Engineer: How does a small helical protein grip a surface that mixes lysines, an arginine and a glutamate with a tyrosine and small helix residues? Our target is a winged helix-turn-helix transcriptional regulator from Zhenhengia.

Target sequence: MTLAIQIFKALSDETRVTILLLLAQQNVCAKGISKRLNISEAAVSQHIKILKEAGIIIGYKQGYRVHYSVNEDTLNTLITFINDLKVSVSSVKDTSCPMRENCPKTCCHLKTQGGE

Starting binder: GIVEKNIKILEENEFDSPDDFAAIMEELDRLLPSSPEFVDQFRALNDEAYDILERAADNYDGSEIDREYDRQKKPVFDKMRDLILKFLRAQ

Modelled complex:
Amino acid sequence: MTLAIQIFKALSDETRVTILLLLAQQNVCAKGISKRLNISEAAVSQHIKILKEAGIIIGYKQGYRVHYSVNEDTLNTLITFINDLKVSVSSVKDTSCPMRENCPKTCCHLKTQGGE
Amino acid sequence: GIVEKNIKILEENEFDSPDDFAAIMEELDRLLPSSPEFVDQFRALNDEAYDILERAADNYDGSEIDREYDRQKKPVFDKMRDLILKFLRAQ
Repeated sequence: MTLAIQIFKALSDETRVTILLLLAQQNVCAKGISKRLNISEAAVSQHIKILKEAGIIIGYKQGYRVHYSVNEDTLNTLITFINDLKVSVSSVKDTSCPMRENCPKTCCHLKTQGGE
Repeated sequence: GIVEKNIKILEENEFDSPDDFAAIMEELDRLLPSSPEFVDQFRALNDEAYDILERAADNYDGSEIDREYDRQKKPVFDKMRDLILKFLRAQ
């Protein structure tokens, strides 16, 4: 499973996206997140674990507290994935059908429309 | 003063979070000399409290997470409170 899929799975939850947006503004501890989102610290810990395992946030100790920050390298991974996908889509041609010689129908007639 | 204030806070309040103890320790570090031994003992308990929170989130779902966290944290929070109270009462 690619790293991008793990990131998308982790961000497919409204609460986790909200946590990420909060951390984009400032580094906070779990109690700070709990108060801002009005959910229990145990619920915050569950979401934090998912975000950490996907590499989206980093935990670090500051004094007696654990604080969290956004991992910019992970954001860059998503940007690269999306950019690569966009490039691939721009390069799609109708003549690229893998079923061309084995297709029971000639439904891909548009393959001769495209230039280079 | 600061000693009497924090004794009262610790005796009169039920803490929900390791960060409540951390706030007290941050104030004590600013205002009182403390031994590395006391700080190390607190850090060990504080790490244990965070581990309990993580395990509750790992092993339970829904409202059971909160109930199990509350149940499991009590002995550790009692030890954290007693450790800080012992330090403060020796001042």

Analyst: It must accommodate both charge and shape. All structures and binding changes here come from computed predictions, not measurements. Each round makes replacements in the binder and is compared with the parent sequence, the best so far.

Engineer: What comes of isoleucine in place of Pro18, in helix 2?

Analyst: Predicted binding is improved, so Ile18 is carried forward. Either residue only grazes target Glu41, which explains little. Contacts shift elsewhere, with binder Asn46 and Tyr50 reaching target Lys61, so the benefit may be indirect.

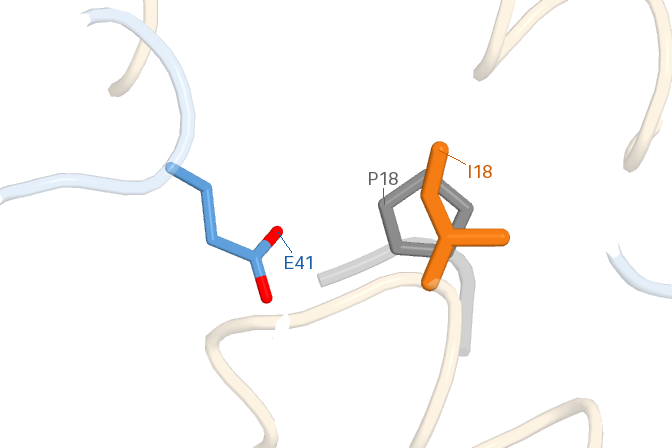
Isoleucine (orange, new) in place of Pro18 (gray, old), beside target Glu41 (blue). Only one of the repeated predictions is pictured each time, with dashes for its possible hydrogen bonds; only those that persist from model to model count as bonds in the text.

Engineer: And threonine in place of Asp19, with asparagine in place of Ala57 in helix 3?

Analyst: The pair is predicted to diminish binding. Thr19 escapes the like charge of target Glu41 but loses a hydrogen bond to target Lys31's backbone. Asn57 trades a backbone hydrogen bond with target Gln46 for a bond to target Ser45. Either could be responsible.

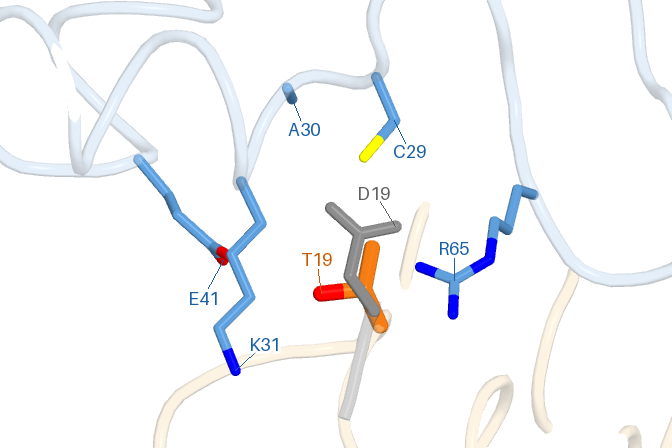
Threonine in place of Asp19, near target Cys29, Lys31 and Glu41.

Engineer: Tryptophan in place of Asp47, in helix 3?

Analyst: Predicted binding is essentially unchanged, and the parent sequence stays. A salt bridge to target Lys61 gives way to packing against that lysine, perhaps an even trade.

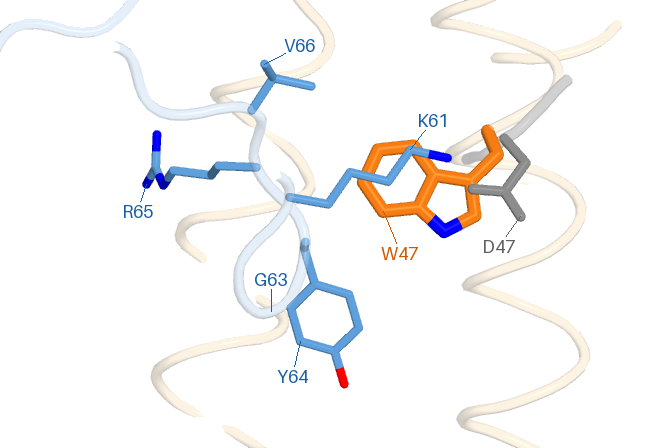
Tryptophan in place of Asp47, near target Lys61 and Tyr64.

Engineer: What about asparagine in place of Asp61, in a loop?

Analyst: This is expected to be a stronger binder and becomes the parent sequence. Neither residue holds a steady target contact, but neighbouring Tyr60 gains a hydrogen bond to target Ser40. Removing the charge may help the loop settle.

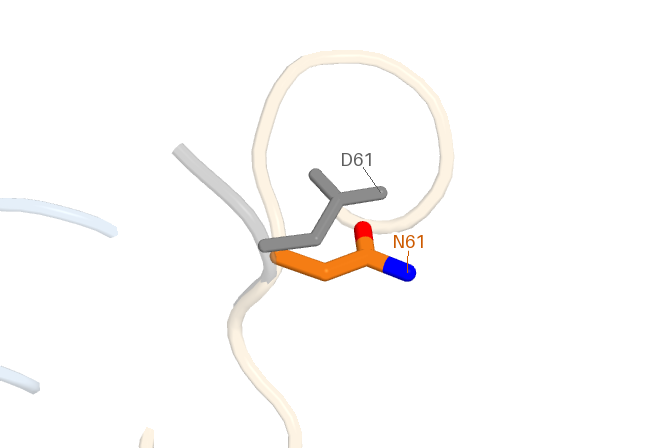
Asparagine in place of Asp61, with no target residue close enough to draw.

Engineer: Lysine in place of Ser17, just before helix 2, and isoleucine in place of Phe42?

Analyst: That is much less likely to bind, by the model. Ser17 lies against target Lys31 and hydrogen-bonds to target Glu41; Lys17 does neither, despite a charge complementary to the glutamate. Ile42 still meets target Tyr64, though without an aromatic ring. The effects cannot be separated.

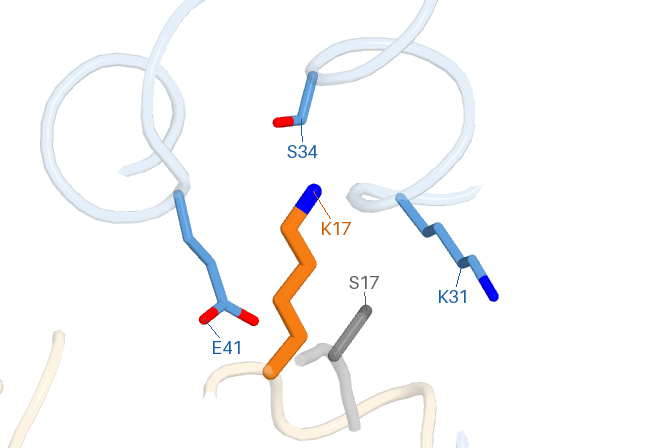
Lysine in place of Ser17, near target Lys31 and Glu41.

Engineer: Glycine in place of Ala22, in helix 2?

Analyst: Predicted binding is reduced. Alanine's methyl group nestles against target Tyr64 and Arg65, which glycine hardly reaches. Glycine's flexibility may also loosen the helix.

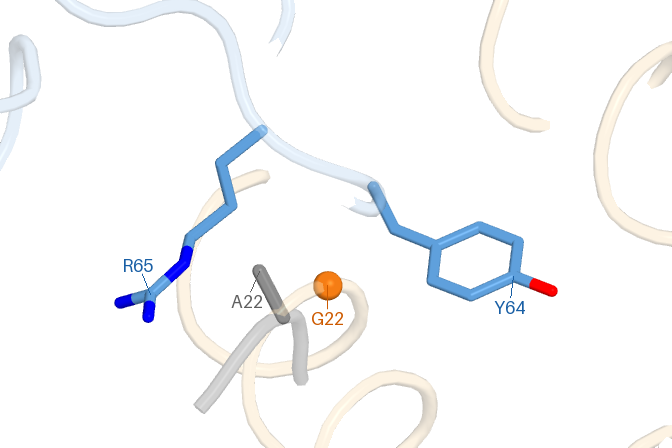
Glycine in place of Ala22, beside target Tyr64 and Arg65.

Engineer: And methionine in place of Ala22?

Analyst: It is expected to be a far weaker binder. Methionine touches the same two residues, but binder Asn46 and Tyr50 lose hold of target Lys61. The extra bulk probably nudges the surfaces apart.

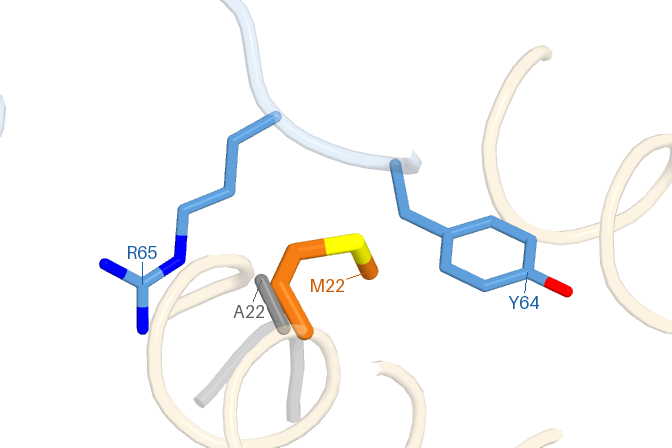
Methionine in place of Ala22, beside target Tyr64 and Arg65.

Engineer: Tryptophan in place of Met25, with methionine in place of Tyr60?

Analyst: Together they are predicted to diminish binding sharply. Trp25, in helix 2, adds a hydrogen bond to target Tyr64. Met60 keeps contact with target Gln46 but gives up the tyrosine's hydrogen bond to target Ser40 and its packing on target Ala42 and Ala43. That loss is plausible as a cause, but not isolated.

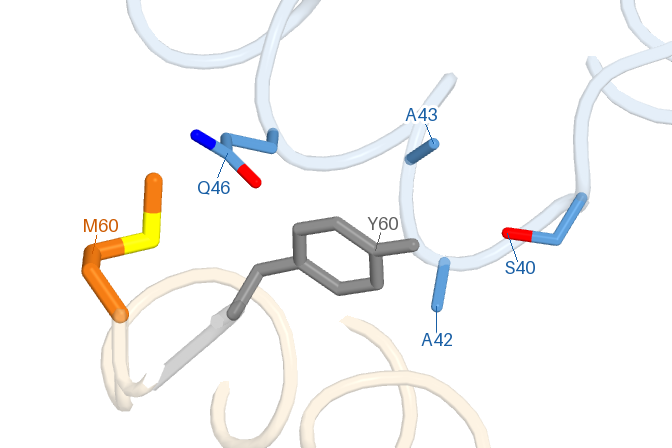
Methionine in place of Tyr60, near target Ser40, Ala42, Ala43 and Gln46.

Engineer: Alanine in place of Asp58, in helix 3?

Analyst: Predicted binding stays about level, so Asp58 remains. The salt bridge to target Lys49 disappears, suggesting it contributes little, as is common when water competes for the charges.

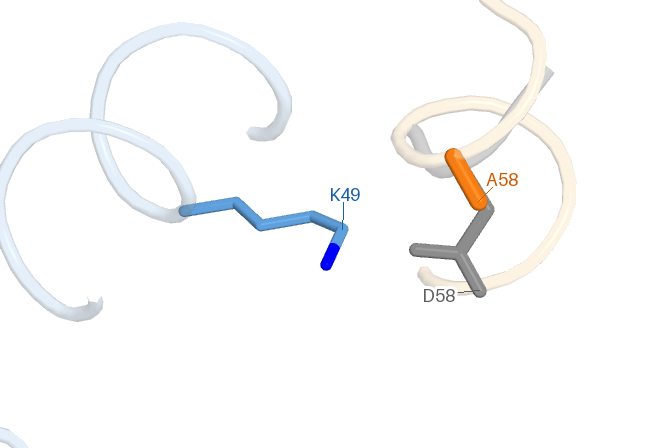
Alanine in place of Asp58, near target Lys49.

Engineer: What does lysine in place of Ala22 do?

Analyst: Predicted binding is greatly reduced. The model cannot place the binder reliably, so there are no new contacts to read. A long, positive side chain plausibly crowds target Tyr64 and repels target Arg65.

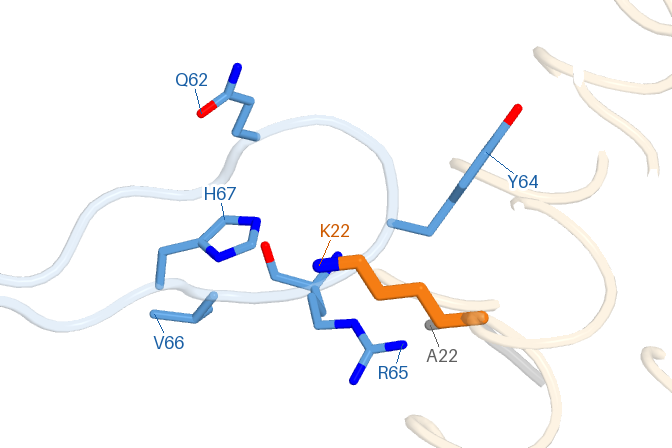
Lysine in place of Ala22, laid onto the earlier design's pose, near target Tyr64 and Arg65.

Engineer: Methionine in place of Ile18, plus lysine in place of Leu53 in helix 3?

Analyst: This variant is far less likely to bind, by the model. Again no dependable pose emerges. Leu53 rests on target Ser45 in the parent sequence, and a charge may fit poorly there, though Met18 could also matter.

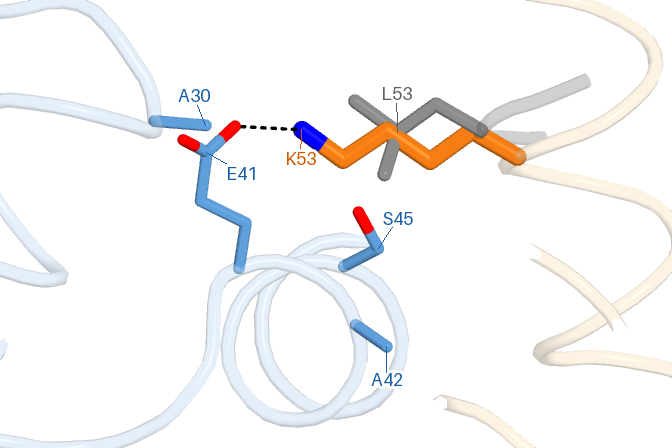
Lysine in place of Leu53, near target Glu41, Ala42 and Ser45.

Engineer: Glutamate in place of Asp29, with methionine in place of Leu53?

Analyst: Predicted binding is much reduced. Glu29 preserves the hydrogen bond and packing with target Tyr64, while Met53 reaches target Glu41 as well as Ser45. Binder Tyr60 loses its bond to target Ser40, but the contacts do not clearly explain so large a drop.

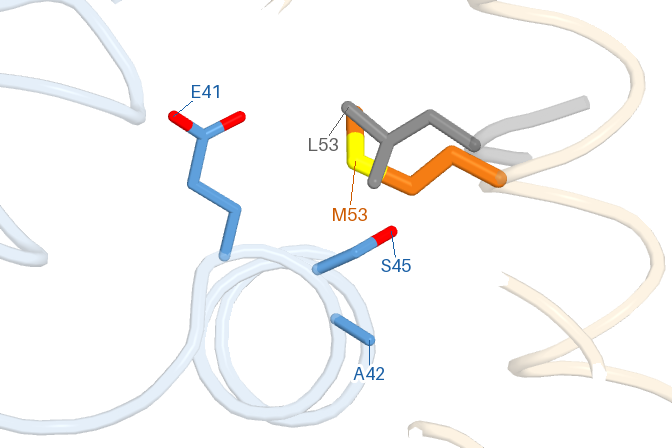
Methionine in place of Leu53, near target Glu41, Ala42 and Ser45.

Engineer: Histidine in place of Tyr60?

Analyst: This is expected to be a much weaker binder. The smaller ring only brushes target Gln46 and loses target Ser40, Ala42 and Ala43. As a lone replacement, it suggests that tyrosine's reach and hydroxyl matter, consistent with the Met60 round.

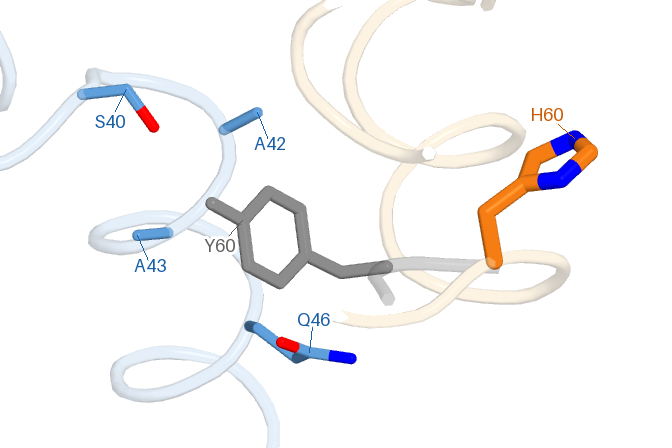
Histidine in place of Tyr60, near target Ser40, Ala42, Ala43 and Gln46.

Engineer: Aspartate in place of Ser17, and isoleucine in place of Arg43 in helix 3?

Analyst: The combination is predicted to diminish binding greatly. Asp17 swaps a hydrogen bond to target Glu41 for a likely repulsion, while Ile43 still leans on target Tyr64. Both charged replacements of Ser17 lose that bond, though neither comes alone.

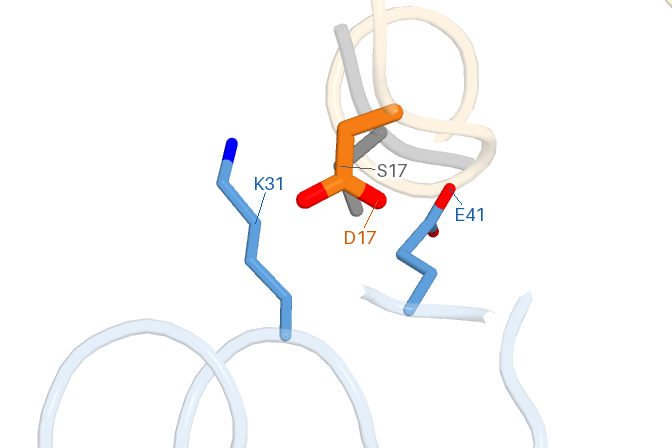
Aspartate in place of Ser17, near target Lys31 and Glu41.

Engineer: Aspartate in place of Ala23, in helix 2, with alanine in place of Ile65, in helix 4?

Analyst: These are predicted to boost binding, and both enter the parent sequence. Asp23 forms a salt bridge with target Arg65, which alanine scarcely reaches. Binder position 65 has no steady contact before or after. The bridge is the likelier explanation, but the two share the result.

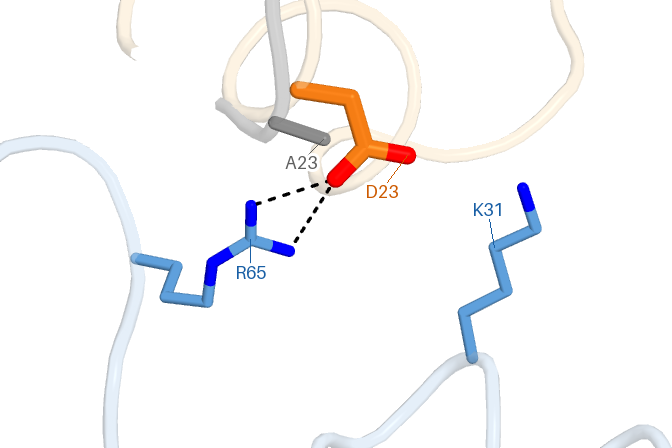
Aspartate in place of Ala23, near target Lys31 and Arg65.

Engineer: Isoleucine in place of Leu32, in helix 2?

Analyst: Predicted binding is about the same, and Leu32 stays. Isoleucine drops leucine's contact with target Tyr64, perhaps cheaply because several other binder residues surround that ring.

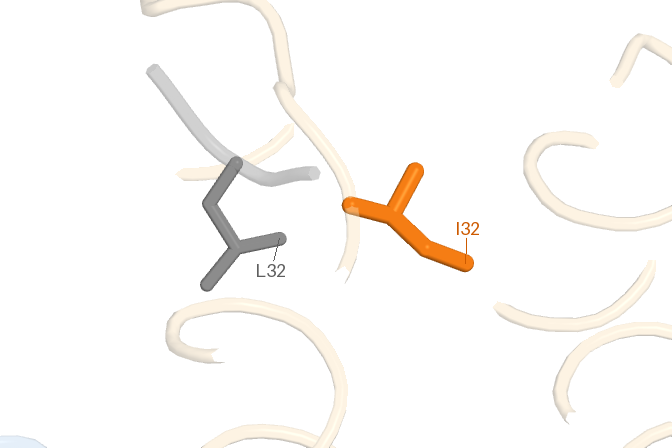
Isoleucine in place of Leu32, with the old binder laid onto the new pose and no target residue close enough to draw.

Engineer: Proline in place of Asp23?

Analyst: It is less likely to bind, by the model. Proline touches target Arg65 but cannot form the salt bridge, and binder Asp19 loses its own bridge to that arginine. This supports an acid here, although proline may also distort the helix.

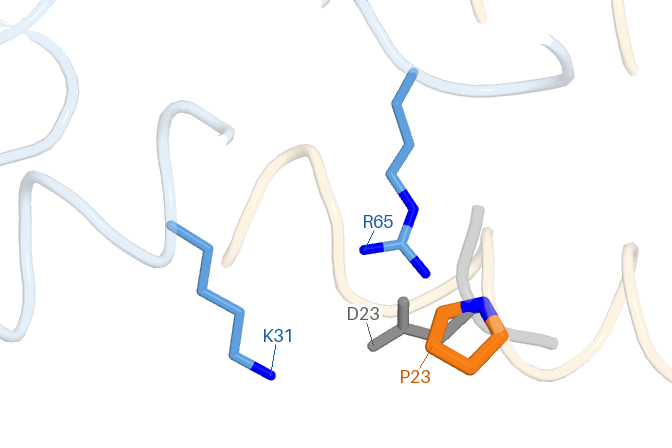
Proline in place of Asp23, near target Lys31 and Arg65.

Engineer: Which design is best overall?

Analyst: The one carrying Ile18, Asp23, Asn61 and Ala65. Its interface is confidently modelled, and it is expected to be a far stronger binder than the starting design.

Final binder: GIVEKNIKILEENEFDSIDDFADIMEELDRLLPSSPEFVDQFRALNDEAYDILERAADNYNGSEADREYDRQKKPVFDKMRDLILKFLRAQ

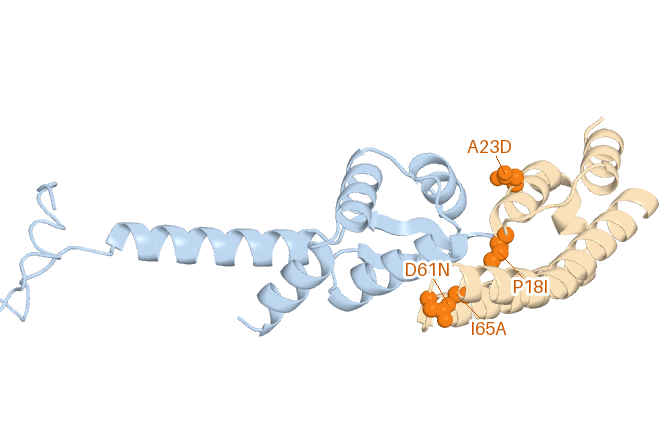
The final complex, with the target pale blue, the binder pale orange and side chains that differ from the start as orange spheres.

Engineer: So what does this target want from a binder?

Analyst: The predictions favor surrounding target Tyr64 with binder Ala22, Met25, Phe42 and Arg43, while binder Tyr50 lies along target Lys61, Arg65 and Val66. Binder acids at 19, 20, 23 and 26 complement target Lys31 and Arg65, and binder Tyr60 spans target Ser40, Ala42, Ala43 and Gln46. Away from close contact, isoleucine at binder position 18 and neutral asparagine at 61 are favored.

The clearest things to avoid in the binder are glycine or long side chains at 22, histidine at 60 and proline at 23. Keeping small, neutral Ser17 and hydrophobic Leu53 looks prudent, though that rests on paired replacements. Binder positions 32, 47 and 58 each tolerate the one replacement tried, so not every modelled contact is needed.